Client: The target is an ABM domain-containing protein from Acinetobacter: MVKLSGQLICESEQELNIVIKCLPEHIKLTRQEQGCVSFEVKQSQNPLIWDVHEVFENRQSFENHQRRISGSVWGIKTQHIQRLYEITLD

The starting antibody Fv, numbered sequentially along each chain, is: VH: QVQLVQSGAEVKKPGASVKVSCKASGYRFNFGNINWMRQAPGQGLEWMGWINIIFGITTYADKFQGRVTFTLDTSISTAYMELSRLRSDDTAVYYCARGYGSPDDDNLDIIWGQGTLVTVSS VL: DVVMTQSPLSLPVTLGQPASISCRSSQSYVHSNGYTDLHWYLQKPGQSPQLLIYEVSNRASGVPDRFSGSGSGTDFTLKISRVEAEDVGVYYCMQRVGDKTTFGQGTKLEIK

Modelled complex:
């Protein structure tokens, strides 16, 4: 199991609007990936901060996910938005 | 202001290796990829591959597979490209670039380094 | 492998006249939301490439409205309605397919 948790931290309303626009398709595509066990991105009490929780079956599934998103609309449009992530391997 | 600043020009002999650095400054070295391109004199741009900033996951163009290695030192917001077994046709300007991202969803903002000339000559 | 083919490779243009550059991809690739990851760059003499047009038709910040992009599927076009001296350089189309990036060969625009 590869578990990722942390925060996506918007620093402006413009960054927030990008997340709101792009996130629904990102969630849909991620949940369809082979080896995606769970994928949750939820807005926190602070509307600029998003809580992220991801679980993948193994390292390969997680790496495949990262390769897919590198050329995706989500990866391209949100790459300037700060992430504070921790990864746990089981 | 986000910038990518590359190491200086290098002169190498055939068979050697070169390592080019690409230092990011500005707000974030936190997601997305650093892409590496090169441009031989009088030629077009050629993509070499990318490295994911957070996880260090790499993709190399087929032409460079086995000769190029991308690495990161996230403590100093720096990416590296090392090309081994240099040949004279590796003479080129080497660029790093981060992918695009924008505070406005109608804009694309891509940051390129200034380029690093690598000359391979006997 | 995706191949991006630009036409023409050399483009001499009289100041104030229009210019048009074609880019053909060997593979049509559209994301599930209809997004096409096709972009245009200008490399002015002695400079790093700079983004002109992203996602087929959107002008990057600071790019004059005389630049426009269009196309779909495998065929894409960059147009300059009136060429100015500052437009000299090499124009590249670029596409991402999967985790890989491909540049066209470049089109050198010159003032004749």
């Amino acid at each position: 199991m590869v578990k990722l948790s942390g925060q996506l931290i918007c620093e402006s309303e413009q960054e927030l609007n990008i997340v709101i626009k792009c996130l629904p398709e990102h969630i849909k595509l991620t949940r369809q990936e082979q080896g995606c066990v769970s994928f949750e991105v939820k807005q926190s009490q602070n509307p600029l901060i998003w809580d992220v929780h991801e679980v993948f079956e193994n390292r390969q599934s997680f790496e495949n996910h990262q390769r897919r998103i590198s050329g995706s609309v989500w990866g391209i449009k949100t790459q300037h938005i700060q992430r504070l992530y921790e990864i746990t391997l089981d | 202001q986000v910038q990518l600043v590359q190491s200086g020009a290098e002169v190498k002999k055939p068979g050697a290796s070169v390592k080019v650095s690409c230092k990011a400054s500005g707000y974030r070295f936190n997601f997305g990829n650093i892409n590496w391109m090169r441009q031989a004199p009088g030629q077009g741009l050629e993509w070499m591959g990318w490295i994911n900033i957070i996880f260090g996951i790499t993709t190399y163009a087929d032409k460079f597979q086995g000769r190029v290695t991308f690495t990161l030192d996230t403590s100093i917001s720096t990416a590296y490209m090392e090309l081994s077994r240099l040949r004279s046709d590796d003479t080129a300007v080497y660029y790093c670039a981060r992918g695009y991202g924008s505070p406005d969803d109608d804009n694309l903002d891509i940051i390129w380094g200034q380029g690093t000339l690598v000359t391979v000559s006997s | 492998d995706v191949v991006m083919t630009q036409s023409p490779l050399s483009l001499p243009v009289t100041l104030g006249q229009p210019a048009s550059i074609s880019c053909r991809s060997s593979q049509s690739y559209v994301h599930s939301n209809g997004y096409t990851d096709l972009h245009w760059y200008l490399q002015k003499p002695g400079q790093s490439p700079q983004l002109l047009i992203y996602e087929v038709s959107n002008r990057a910040s600071g790019v004059p409205d005389r630049f426009s992009g269009s196309g779909s599927g495998t065929d894409f076009t960059l147009k300059i309605s009136r060429v100015e001296a500052e437009d000299v350089g090499v124009y590249y189309c670029m596409q991402r397919v999967g985790d890989k990036t491909t540049f066209g060969q470049g089109t050198k625009l010159e003032i004749k």

Consultant: Every structure and outcome here comes from comparing computed predictions, not from measurement.

Client: Report the expected outcome of heavy N33→Y + F55→L + I57→M + light Y35→V. Heavy N33 touches target S70, heavy F55 sits against target L4, F62, Q66 and I87, and heavy I57 meets target E63. Light Y35 has no stable contact.

Consultant: Binding is likely much impaired, and no reliable pose emerges. Leucine may underfill the phenylalanine's largely hydrophobic patch, but any of the mutations could be responsible.

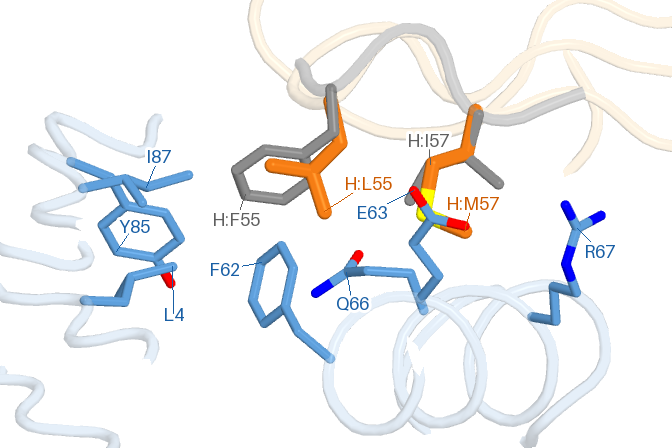
Heavy F55→L + I57→M near target L4, F62, E63 and I87, with old side chains gray, new ones orange and target residues blue. Here and below, any dashes link polar atoms that lie close in one sampled model; some don't hold up in repeat predictions, and the text doesn't count them.

Client: Does heavy F31→Y + R98→G make the binder stickier? Heavy F31 lies against target I69, G75, Q79 and R83, while heavy R98 grazes target Q79.

Consultant: Yes, it is predicted to be far stickier, and this becomes the working design. Heavy Y31 packs against target S70, G75, Q79 and R83 and hydrogen-bonds to target Q66; heavy G98 makes no lasting contact. Tyrosine plausibly suits this partly polar site by adding a hydroxyl to the ring, though removing the arginine may also help.

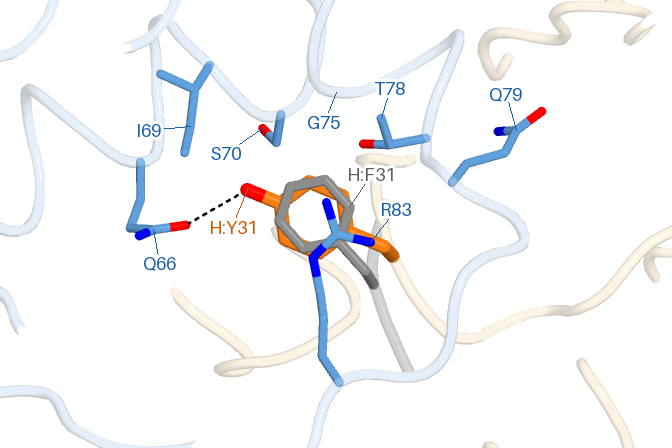
Heavy F31→Y among target Q66, S70, Q79 and R83.

Client: True or false: heavy F29→S + light D37→L would favor binding. Neither old residue steadily touches the target.

Consultant: False; it is predicted to disfavor binding. Light L37 reaches target I76 and heavy S29 brushes target H80, but the binder shifts. Heavy R28 loses target H80 and heavy Y31 loses target G75, which may outweigh the gains.

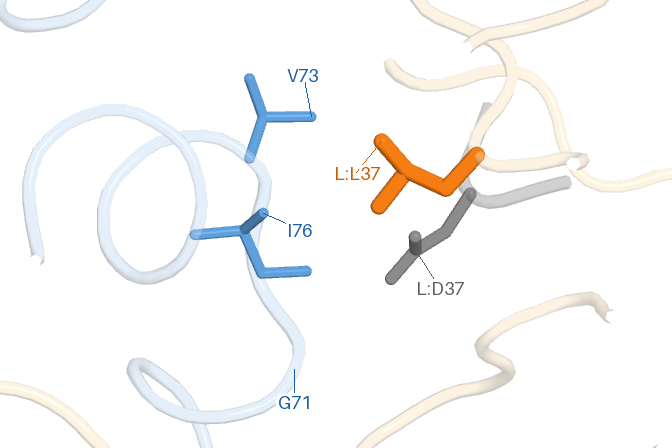
Light D37→L beside target G71, V73 and I76.

Client: Is heavy F29→S + light N33→D an upgrade? Light N33 touches target L29 and Q32, hydrogen-bonding to the former's backbone.

Consultant: No, a predicted downgrade. Light D33 moves to target V73, and heavy S29 only skims target H80 to Q82. The altered pose costs heavy-chain packing on target S70, G75 and H80, probably a poor trade.

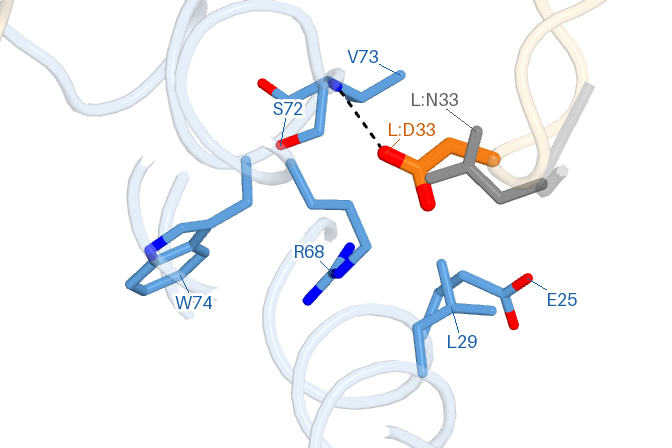
Light N33→D with target L29, S72 and V73.

Client: So if I introduce heavy R28→K + L108→F + light H31→Y + N33→D, does binding go down? Heavy R28 forms a salt bridge with target E11 and bonds to target H80's backbone. Heavy L108 covers target V73 and I76, and light H31 meets target R68.

Consultant: Yes, predicted binding drops sharply, with no trustworthy pose. Lysine keeps the charge but lacks arginine's broad hydrogen-bonding group, one possible cause among several.

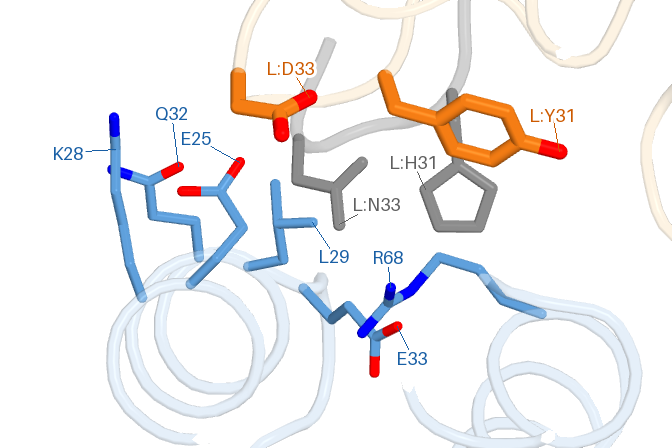
Light H31→Y + N33→D near target L29, Q32 and R68.

Client: What is the expected outcome of heavy W50→T + light D99→Q? Both old residues rest against target R67.

Consultant: Binding is likely much weaker, and the binder cannot be placed reliably. An aromatic face and a negative charge both suit arginine, so removing them together may leave target R67 poorly held.

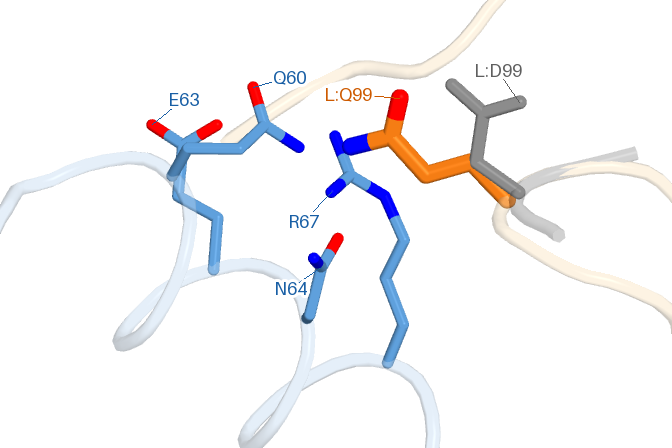
Light D99→Q near target E63, N64 and R67.

Client: Does heavy L108→M + light E55→S make it stickier? The leucine contacts target V73 and I76; the glutamate just reaches target S72 and V73.

Consultant: No, far less sticky in the prediction, with no settled pose. Flexible methionine may fit that hydrophobic spot less well than leucine, though the light mutation could matter too.

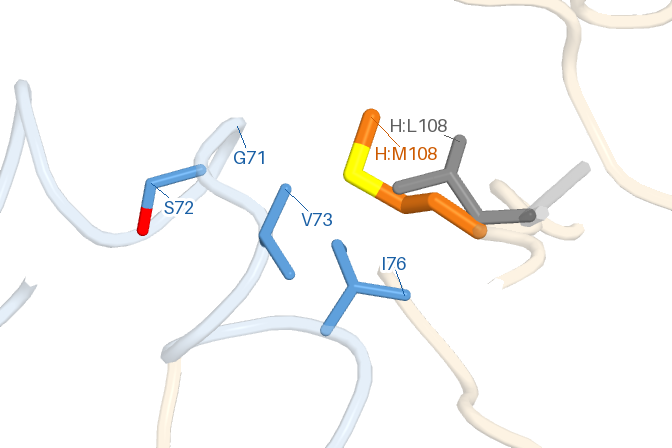
Heavy L108→M beside target V73 and I76.

Client: True or false: heavy Y31→H + light S32→Q would favor binding. The tyrosine bonds to target Q66, and the serine to target Q34's backbone.

Consultant: False; it is expected to disfavor binding strongly, and the pose is uncertain. Histidine may be too short to reproduce the tyrosine's bond, and glutamine too long to reproduce the serine's.

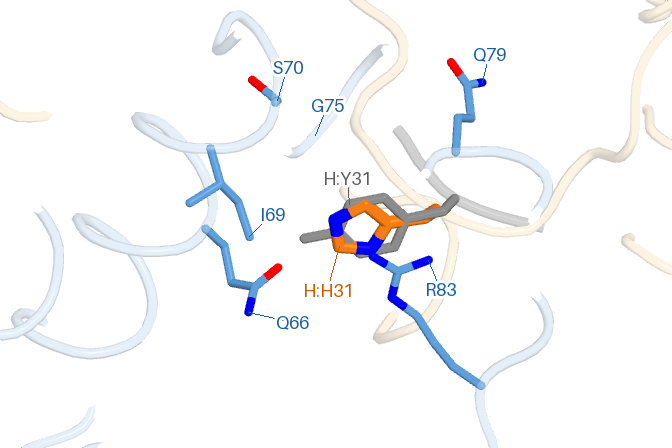
Heavy Y31→H among target Q66, S70 and R83.

Client: Is heavy R28→K + G99→P + light N33→D + Y35→N an upgrade? Heavy R28 holds target E11 and H80, and heavy G99's backbone bonds to target Q79. Light N33 and Y35 touch target L29 and R68, respectively.

Consultant: No, a modelled downgrade. In a shifted pose, heavy K28 and light N35 have no stable partners, heavy P99 grazes target Q79, and light D33 meets target V73. Losing the salt bridge probably contributes.

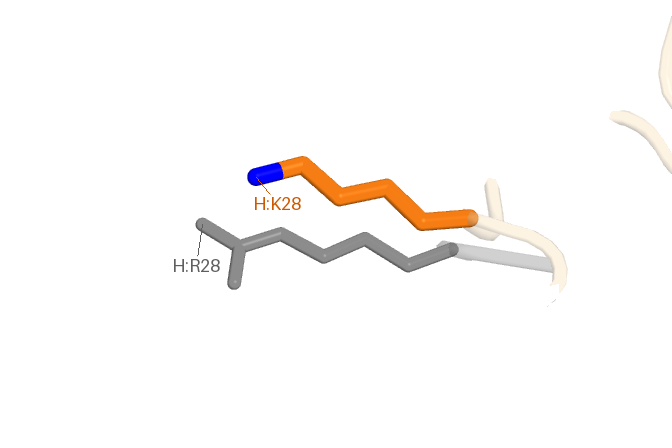
Heavy R28→K, with no target residue close enough to draw.

Client: If I introduce heavy Y27→V + Y31→A, does binding go down? Heavy Y27 brushes target Q79, while heavy Y31 engages target Q66, S70, G75, Q79 and R83.

Consultant: Yes, it is predicted to drop steeply, leaving no dependable pose. Alanine supplies neither ring nor hydroxyl, a likely cost, although its effect is not isolated.

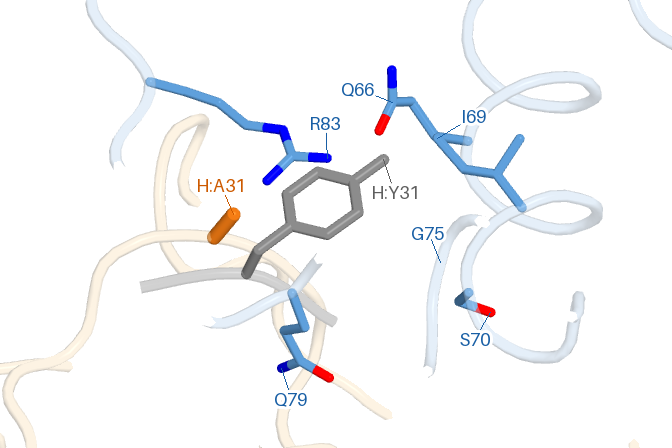
Heavy Y31→A among target Q66, G75, Q79 and R83.

Client: Report the expected outcome of heavy N33→H + G101→D + S102→R + P103→Y. In that order, the old residues touch target S70, Q79, K77 and Q14, the middle pair through their own backbones.

Consultant: Binding is likely severely impaired. Replacing glycine and proline could reshape the heavy chain's third binding loop and disturb its backbone bonds, but there is no reliable pose to confirm that.

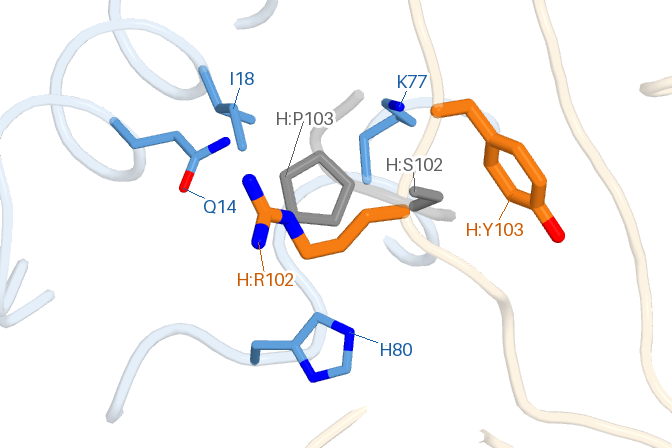
Heavy S102→R + P103→Y near target Q14, I18, K77 and H80.

Client: Does heavy Y27→W + N30→D make it stickier? Both lightly touch target Q79, and heavy N30 also skims target H80 to Q82.

Consultant: No, it is computed to be much less sticky, with no clear placement. Such faint original contacts do not explain so large a loss.

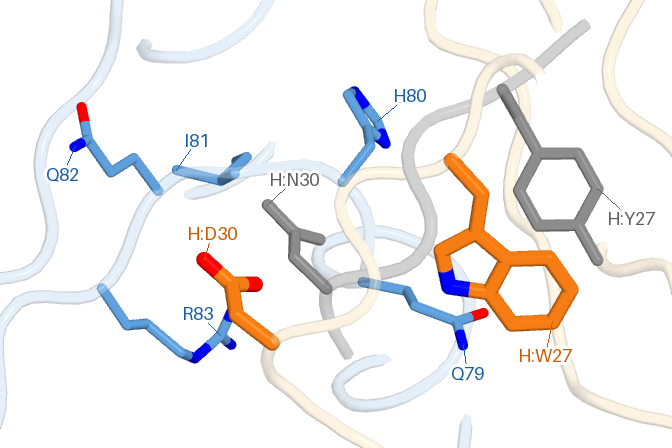
Heavy Y27→W + N30→D along target Q79 to R83.

Client: True or false: heavy R28→H + G101→E would favor binding. The arginine pairs with target E11, and the glycine's backbone bonds to target Q79.

Consultant: False; predicted binding suffers greatly, and the pose is unresolved. Shorter, mostly neutral histidine probably cannot keep the salt bridge, while glutamate may strain the loop.

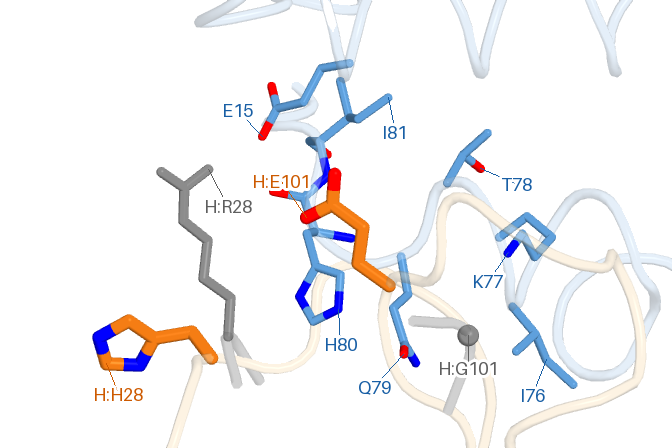
Heavy R28→H + G101→E near target E15, Q79 and H80.

Client: Is heavy R28→P + G99→Y + D106→N + light E55→R an upgrade? Heavy R28 and D106 form salt bridges with target E11 and K21, respectively. Heavy G99 bonds to target Q79, and light E55 grazes target S72 and V73.

Consultant: No, a large predicted downgrade without a credible pose. Removing the charges behind both salt bridges is a plausible reason.

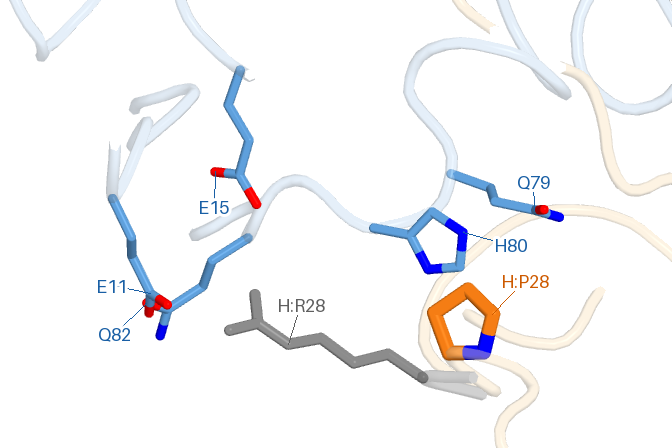
Heavy R28→P near target E11, E15 and H80.

Client: With heavy R28→K + light H31→D + N33→D + Y35→N, does binding go down? Heavy R28 holds target E11 and H80, light H31 and Y35 lean on target R68, and light N33 meets target L29 and Q32.

Consultant: Yes, a steep drop is expected, and no pose is convincing. Stripping both rings from target R68 may compound the loss of the heavy-chain arginine.

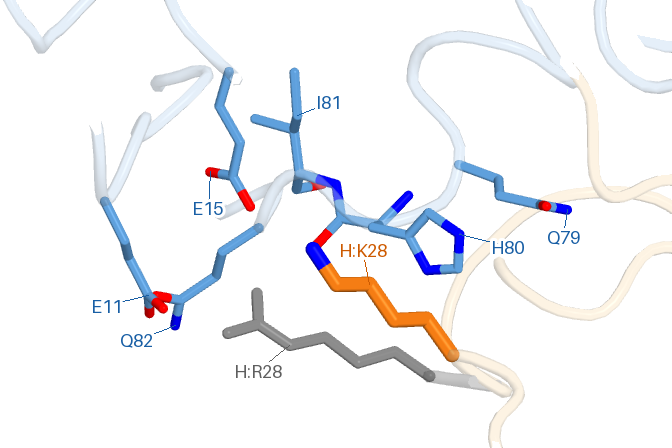
Heavy R28→K near target E11, H80 and Q82.

Client: What is expected of heavy R28→W + Y31→Q? The old residues' partners include target E11 and Q66, respectively.

Consultant: Binding is likely far poorer than the working design's. Heavy W28 finds no steady partner, and heavy Q31 keeps target Q79 and R83 but lacks the bond to target Q66. The pose also shifts, breaking bonds to target K77. These lost polar links probably account for much of the decline.

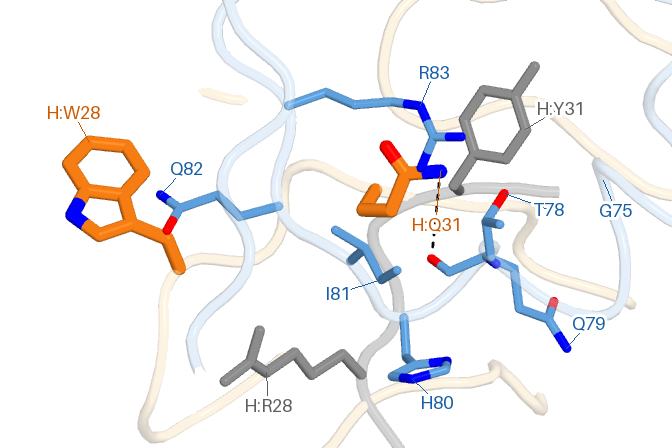
Heavy R28→W + Y31→Q near target Q79, H80 and R83.

Client: Does heavy F29→S + G99→P + light N33→D + D37→L make it stickier? Heavy G99 bonds to target Q79 and light N33 to target L29; the others have no regular contact.

Consultant: Yes, it is predicted to be stickier and becomes the working design. In a shifted pose, heavy S29 bonds to target Q79's backbone and touches target H80, while heavy P99 grazes target Q79. Light D33 meets target S72 and bonds to target V73's backbone, and light L37 covers target G71 and I76. Heavy R28 does lose target H80. Each mutation appears earlier in a losing design, so they seem to depend on one another, perhaps by supporting the same pose.

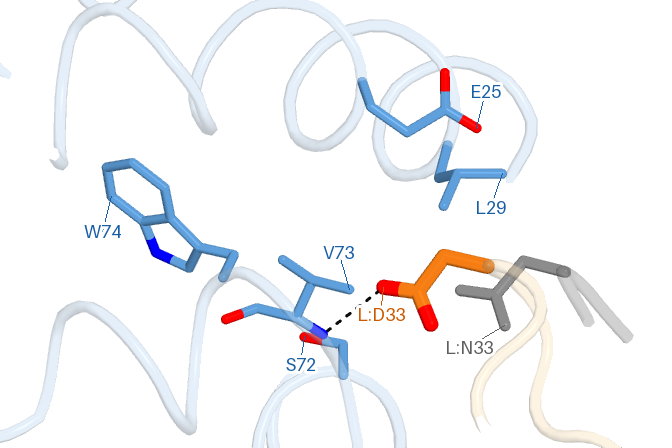
Light N33→D with target L29, S72, V73 and W74.

Client: True or false: heavy N30→G + P103→Y would favor binding. Heavy N30 now bonds to target R83's backbone, and heavy P103 skims target Q14, E15, I18 and H80.

Consultant: True, by prediction, and both mutations are kept. Heavy Y103 packs against target H80, though heavy S29 loses that contact and heavy G30 gives up the backbone bond. Heavy R28 regains its bond to target H80's backbone, and heavy Y31 gains one to target Q66's. The added ring and glycine's flexibility may let the loops settle better, but their shares cannot be separated.

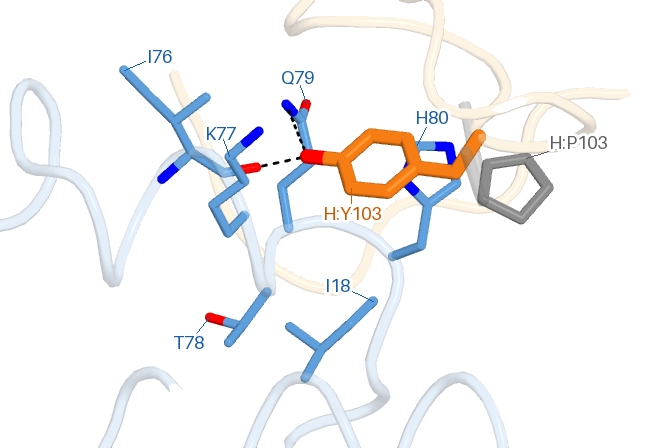
Heavy P103→Y near target I18, Q79 and H80.

Client: Which design is best overall?

Consultant: This last one, predicted to bind far better than the start. It carries heavy F29→S + N30→G + F31→Y + R98→G + G99→P + P103→Y and light N33→D + D37→L: VH: QVQLVQSGAEVKKPGASVKVSCKASGYRSGYGNINWMRQAPGQGLEWMGWINIIFGITTYADKFQGRVTFTLDTSISTAYMELSRLRSDDTAVYYCAGPYGSYDDDNLDIIWGQGTLVTVSS VL: DVVMTQSPLSLPVTLGQPASISCRSSQSYVHSDGYTLLHWYLQKPGQSPQLLIYEVSNRASGVPDRFSGSGSGTDFTLKISRVEAEDVGVYYCMQRVGDKTTFGQGTKLEIK

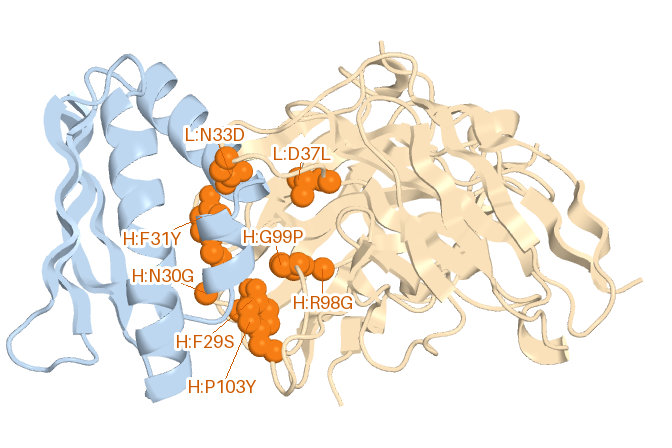
The final complex, with the target pale blue, the binder pale orange and side chains that differ from the start as orange spheres.

Client: What does this target want from a binder?

Consultant: The predictions favor tyrosine at heavy 31, packing between the target's helices and strand while bonding to target Q66, and arginine at heavy 28, pairing with target E11 and E15. Nonpolar patches take hydrophobic partners: heavy F55 on target L4, F62, Y85 and I87, and light Y35 and L37 around target I76. Target R67 is met by aromatic heavy W50 and acidic light D99, and target S70 by hydrogen bonds from heavy N33 and light R96.

Heavy S29 and P99 with light D33 and L37 are favored as a set, followed by heavy G30 with Y103. The predictions argue against taking only part of that set, shrinking heavy Y31, replacing heavy R28, removing target R67's partners or putting an acid at heavy 101. Every design changes several residues at once, so these single-position preferences remain inferences.